Biochemist: The target is ribosome maturation factor RimP from Corynebacterium: MTTETFLEPGSLEVLRSLVGERLLAYGTDLELDDGVGAFGAWLQLESGWVSLEFVEEVVDFDAADAGFESVESVLTVHPLTWEFPGGDPQELEGTITEIVRVQDRVVAVEKPAETIAWDWWRDSGLRFLLDSGSELLIHCASTIRIEVVMRAGPAGTVEPEPIARGTHQSGEKRRYEHERREAPLR

The starting minibinder is: MVYVLKVVIKILKRARRLQRNKGENFEEELEYLKKVIEKHKKFYEKKGNKKAVEYMELLLFLAENIDDFDFDELIEIAEELLEEEEEEEERRR

Structural biologist: All structures and binding outcomes here are computed, with no experiment behind them.

Biochemist: In the first round, does Y32F+K39P make binding worse or better?

Structural biologist: Worse, by prediction, with no reliable placement on the target. Binder Y32 loses the hydroxyl that bonds to target G37's backbone, and binder K39 can no longer pair with target D34. Proline probably also disrupts helix 2.

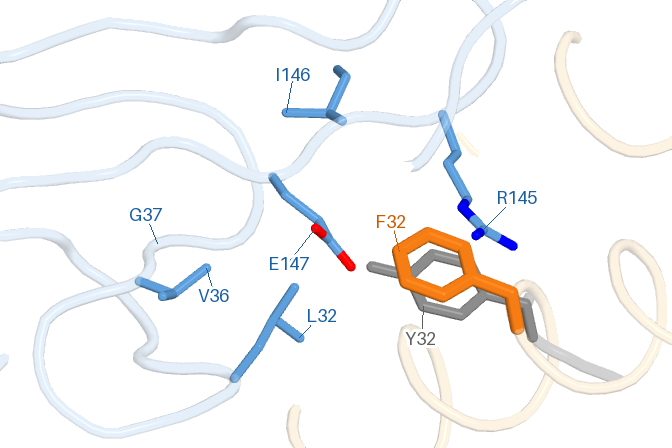
Y32F near target V36, G37 and R145, with the old side chain gray, the new orange and target residues blue. Throughout, dashed lines are the polar contacts of just the one model drawn; the discussion ignores those that don't recur across predictions.

Biochemist: How does Y3W+N21Y look?

Structural biologist: Promising: predicted binding improves, and this becomes the parent. In helix 1, tryptophan keeps the hydrogen bond to target D29 and spreads across target F39, G40, E53, W82 and P85, which plausibly suits its broad ring. The loop tyrosine finds target G67 and F68, where asparagine had no lasting contact. Either mutation could be responsible.

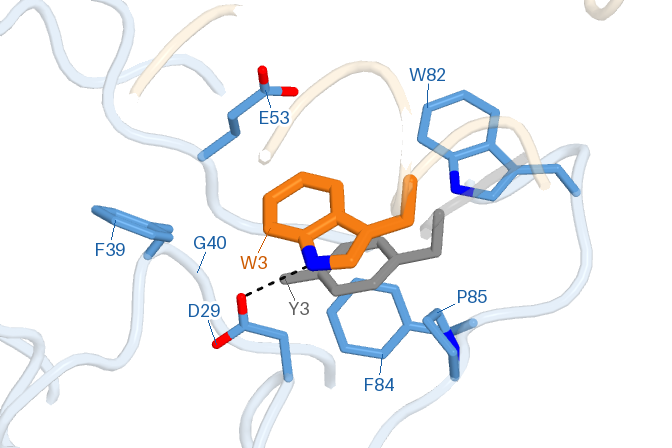
Y3W among target D29, F39, W82 and P85.

Biochemist: If W3D+K13R+Y32E were the only difference from the parent, would binding stay the same?

Structural biologist: No, it is predicted to fall sharply, leaving no dependable pose. Acids replace the rings beside target D29 and E147, so lost packing and repulsion are both plausible. Binder K13 only grazed target E56.

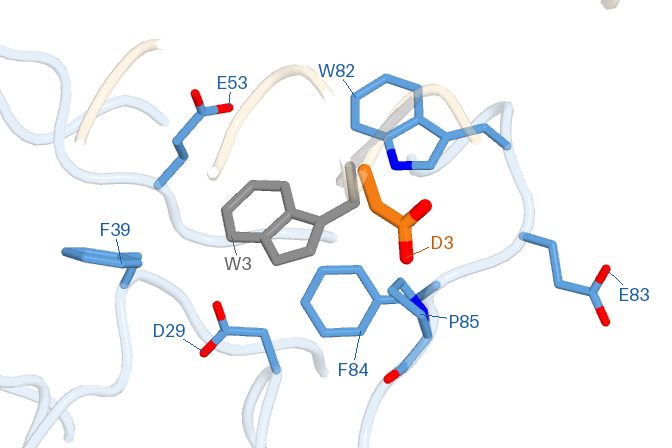
W3D overlaid on the earlier pose, near target D29, F39 and W82.

Biochemist: Is N25D+Y32H+E38K harmful or helpful to the complex?

Structural biologist: Helpful in the model, so all three carry forward. Histidine retains tyrosine's hydrogen bond to target E147 and its contact with target R145, while leaving target V36. Binder positions 25 and 38 have no persistent partner before or after, so the contacts don't explain the gain.

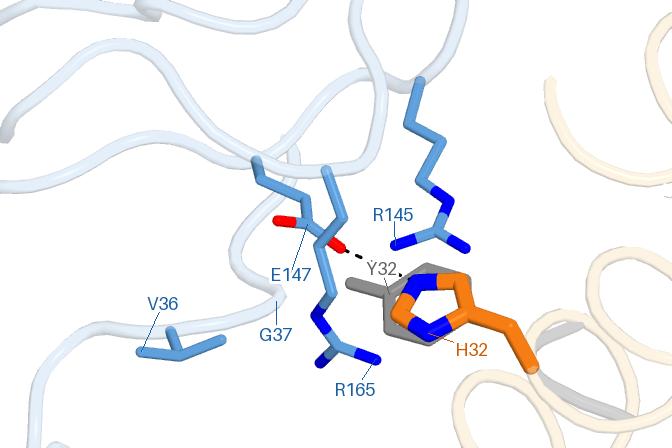
Y32H beside target V36, R145 and E147.

Biochemist: What affinity change is expected for K6S+F43D?

Structural biologist: A decrease. Serine gives up the salt bridge to target E53. Binder F43, in helix 2, lay across target D29, L30, E31, G86 and G87; aspartate keeps only L30 and brings its negative charge near E31.

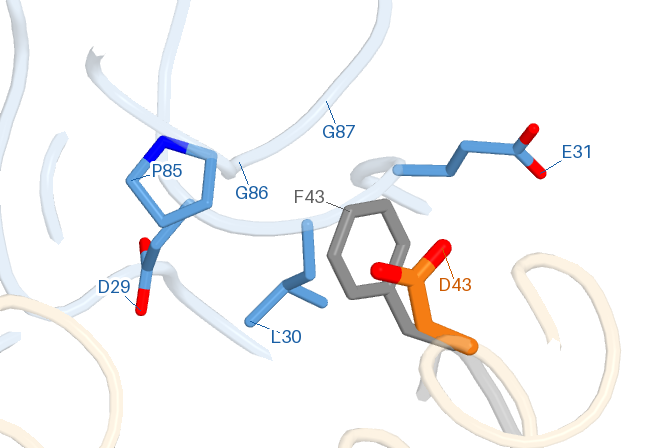
F43D near target L30, E31 and G86.

Biochemist: Does binding get worse or better with E29Q+H32K?

Structural biologist: Much worse, the prediction says, with no convincing complex. Glutamine lacks the charge that paired binder E29 with target R145. Lysine replaces the ring lying against that same arginine and may repel it.

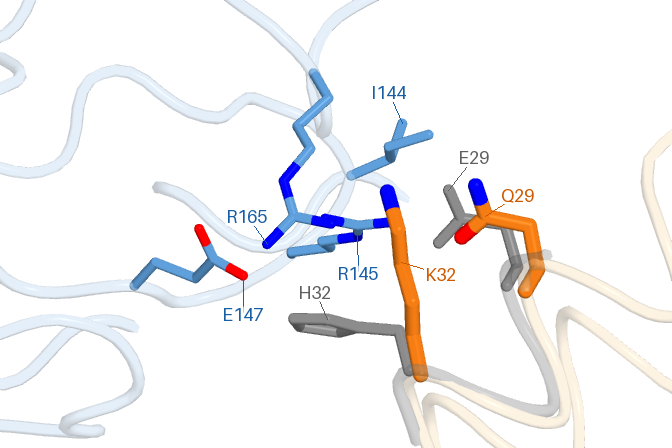
E29Q+H32K overlaid on the earlier pose, near target R145 and E147.

Biochemist: How does V2A+F43W look?

Structural biologist: Poor; modelled binding deteriorates. Alanine loses valine's contact with target W82, though its backbone bonds to target E83. Tryptophan bonds to target D29's backbone but leaves target E31 and G86, so it may fit this patch less well.

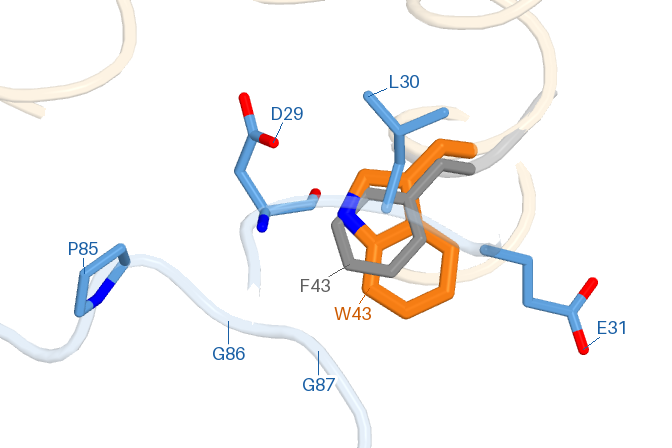
F43W beside target D29, L30 and G87.

Biochemist: With only R17Q+E29K changed, would binding hold steady?

Structural biologist: No, a steep drop is predicted, and the placement becomes uncertain. Binder R17 loses its salt bridge to target E72, while lysine at binder position 29 puts a positive charge where an acid engaged target R145.

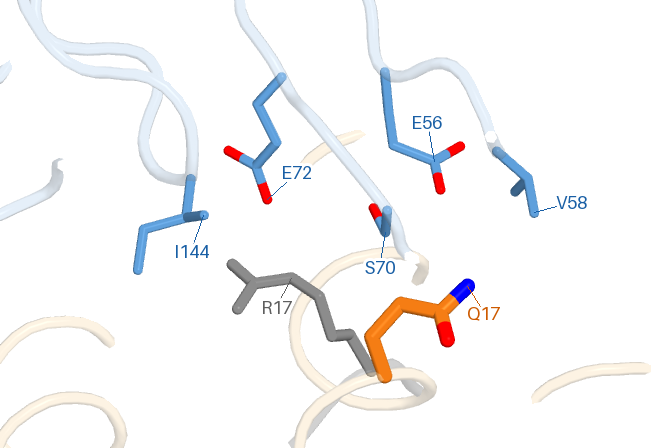
R17Q overlaid on the earlier pose, near target E72 and I144.

Biochemist: Is E28T+E29F+F43Y harmful or helpful?

Structural biologist: Very harmful, by prediction, with no trustworthy pose. Binder E28 only brushed target R145, but E29 formed a salt bridge with it. Losing that is my main suspect, although the hydroxyl added near target L30 and G86 cannot be cleared.

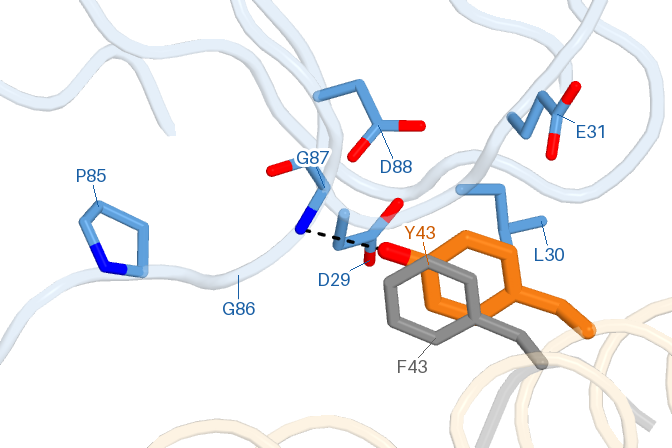
F43Y near target L30, E31 and G86.

Biochemist: What is the expected affinity change for E29Y+K47Y?

Structural biologist: A large decrease. One tyrosine rests against target I144 and R145, the other against target G87, replacing salt bridges to target R145 and D88. Ring contact apparently does not make up for charge pairing here.

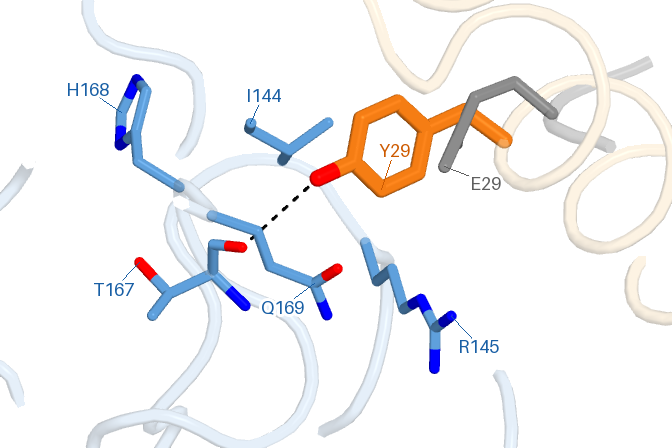
E29Y beside target I144 and R145.

Biochemist: Worse or better with K6R+V7D+E29L?

Structural biologist: Far worse, as computed. Arginine preserves the bridge to target E53, but leucine trades the bridge to target R145 for contact with target I144. Aspartate replaces a valine that touched target F39 and sits near the like-charged target D29. Binder W3 also loses part of its footing.

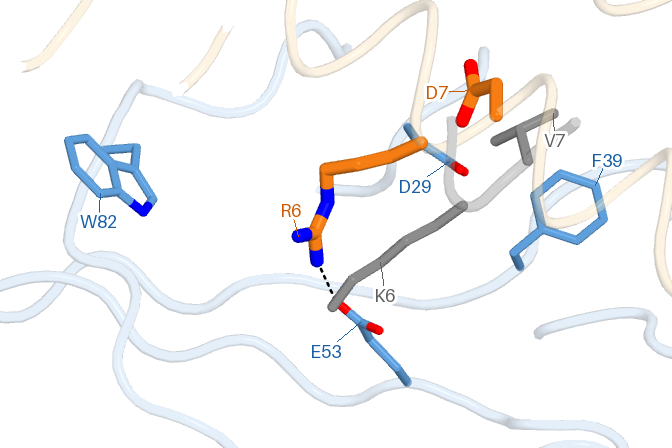
K6R+V7D near target D29, F39 and E53.

Biochemist: How does K6P+R16Q+V36L look?

Structural biologist: Very poor; predicted binding falls and no pose is credible. Proline removes the bridge to target E53 and probably distorts helix 1. Leucine might crowd target F39, where valine sat. Binder R16 hardly reached target E56.

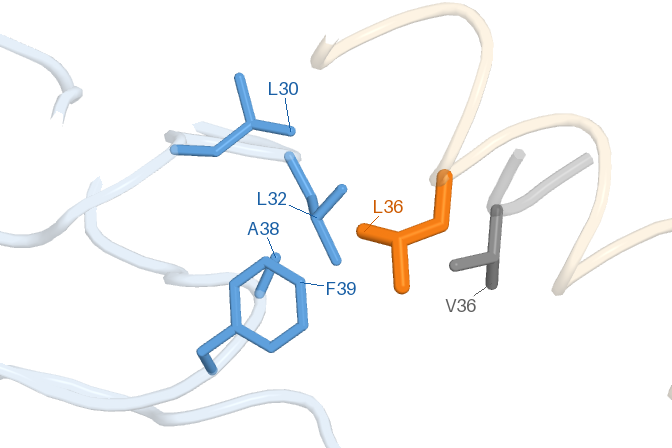
V36L near target L30 and F39.

Biochemist: Would binding stay the same with just W3M+K39L?

Structural biologist: No, it is expected to fall greatly. Methionine holds none of tryptophan's contacts around target D29, F39 and W82. Leucine touches target L30, D33 and V36, but sacrifices lysine's bridge to target D34 and its hydrogen bond to V36's backbone.

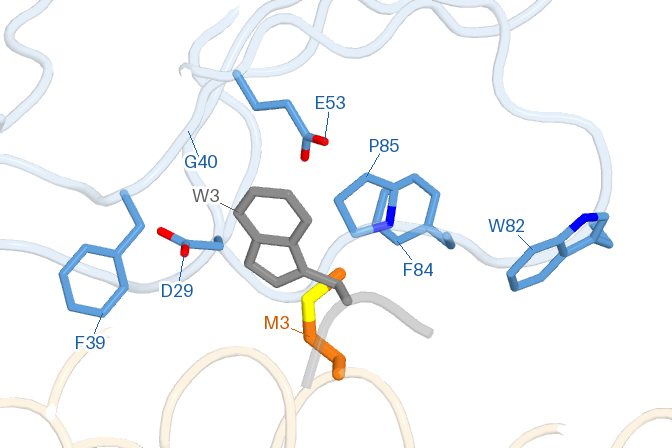
W3M near target D29, F39 and W82.

Biochemist: Is Y21L+H32F harmful or helpful?

Structural biologist: Harmful, in the prediction. Leucine sits against target F68, which tyrosine now only skimmed. Phenylalanine contacts target R145 and E147 but cannot hydrogen-bond to E147, suggesting that binder position 32 benefits from a polar ring.

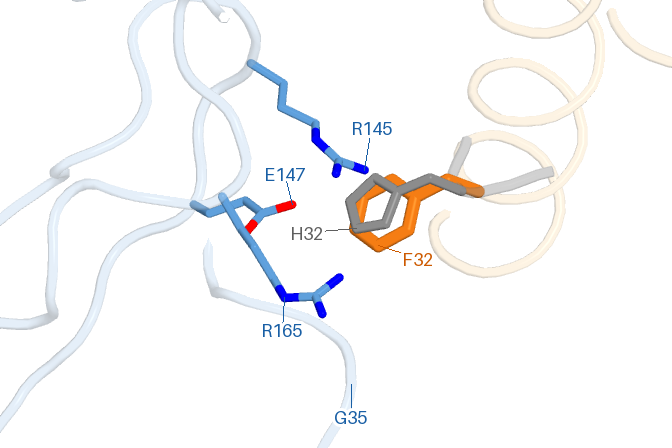
H32F beside target R145 and E147.

Biochemist: What affinity change is expected for K6F+K10M+E29M?

Structural biologist: A large decrease, with no settled pose. These nonpolar side chains forfeit binder K6's bridge to target E53, K10's hydrogen bond to target F54's backbone, and E29's bridge to target R145. Their separate costs are unknown.

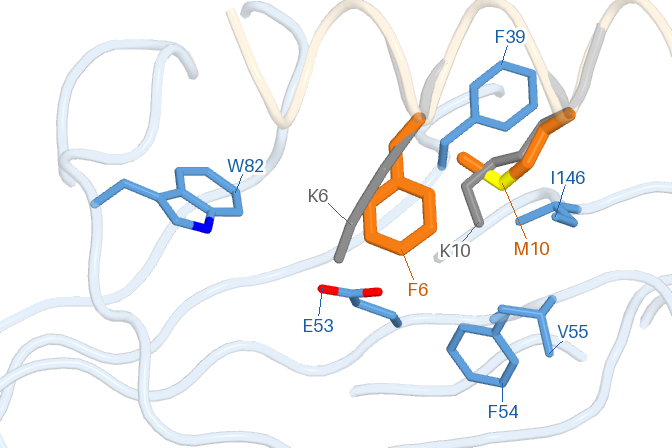
K6F+K10M overlaid on the earlier pose, near target F39, E53 and F54.

Biochemist: Does R14I+R17Y make binding worse or better?

Structural biologist: Better, by prediction, and it becomes the parent. Both helix 1 arginines give up salt bridges to target E72. Isoleucine nestles against target F39, R145 and I146, tyrosine lies on target I144 and T167, and binder K10 gains a bridge to target E56. I infer that this largely nonpolar patch rewards packing, though neither mutation appears alone.

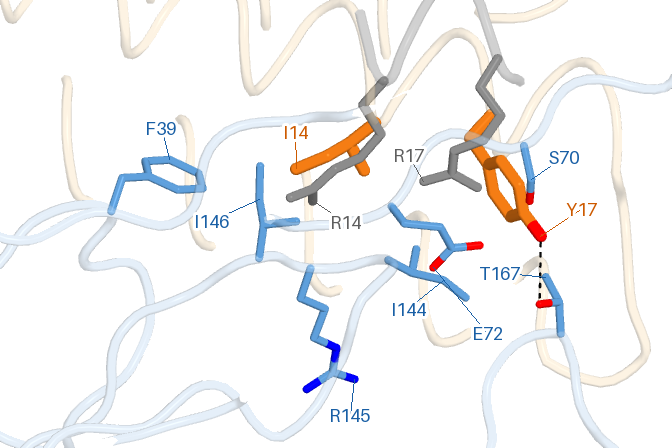
R14I+R17Y among target F39, I144, I146 and T167.

Biochemist: How does L18V+E29A+F43L look?

Structural biologist: Poor, with weaker predicted binding. Valine loses a faint contact with target I144, and alanine drops the bridge to target R145. Leucine retains only target G86 from phenylalanine's patch, perhaps for want of a flat ring.

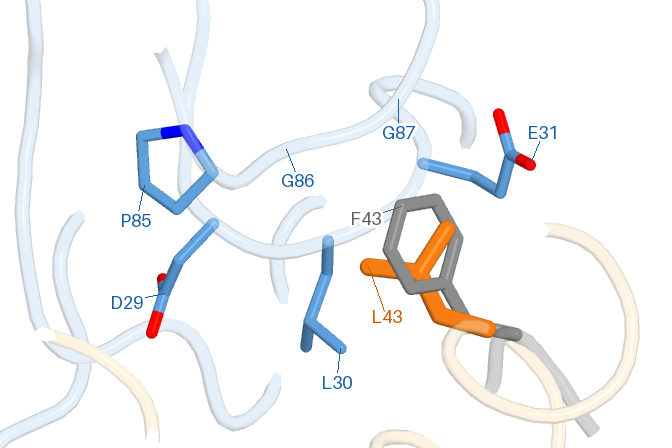
F43L near target L30, G86 and G87.

Biochemist: If K39R+K47I were the only difference, would binding remain the same?

Structural biologist: Yes, roughly, as predicted, so the parent stays. Arginine lies against target D34 and V36 without lysine's bridges to target D33 and D34. Isoleucine loses a marginal contact with target G86. A new bridge from binder R20 to target E69 may compensate.

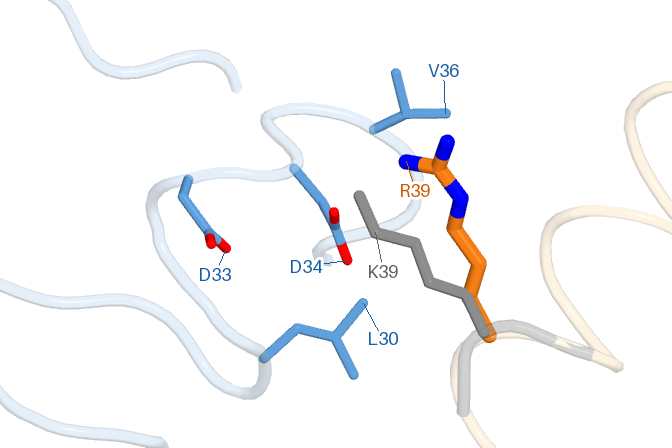
K39R near target D33, D34 and V36.

Biochemist: Which design comes out best overall?

Structural biologist: The one carrying Y3W+R14I+R17Y+N21Y+N25D+Y32H+E38K. It is predicted to bind far better than the start, with a confidently modelled interface in which binder D25 now hydrogen-bonds to target Q169.

Its sequence is: MVWVLKVVIKILKIARYLQRYKGEDFEEELEHLKKVIKKHKKFYEKKGNKKAVEYMELLLFLAENIDDFDFDELIEIAEELLEEEEEEEERRR

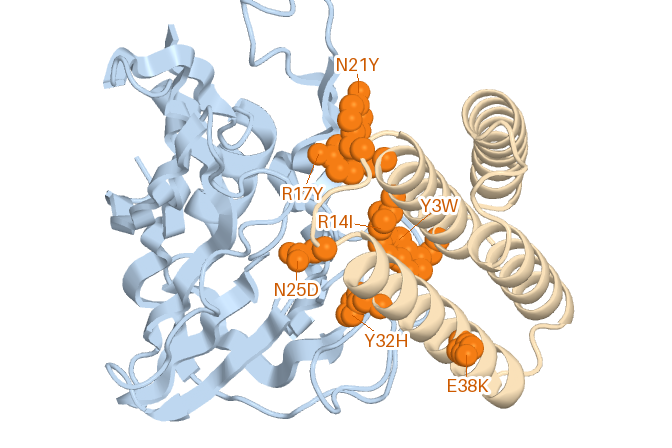
The final complex, with the target pale blue, the binder pale orange and changed side chains as orange spheres.

Biochemist: What does this target want from a binder?

Structural biologist: The predictions favor a nonpolar center around target F39, supplied by binder W3, V7, I11, I14 and V36. Rings extend it: binder Y17 on target I144, Y21 on target F68, and F43 between target L30 and G86. Binder position 32 appears to suit a ring that can hydrogen-bond to target E147, such as histidine.

Around that center, they favor complementary charges: binder K6 and K10 facing target E53 and E56, a basic residue at binder position 39 near target D33 and D34, and above all binder E29 opposite target R145. Every variant replacing that glutamate fares worse, though each carries other mutations too.

They disfavor helix prolines, acids at binder positions 3, 7, 32 and 43 beside the target's own acids, and swapping out W3 or F43. Trading salt bridges for packing pays off in the predictions only at binder positions 14 and 17.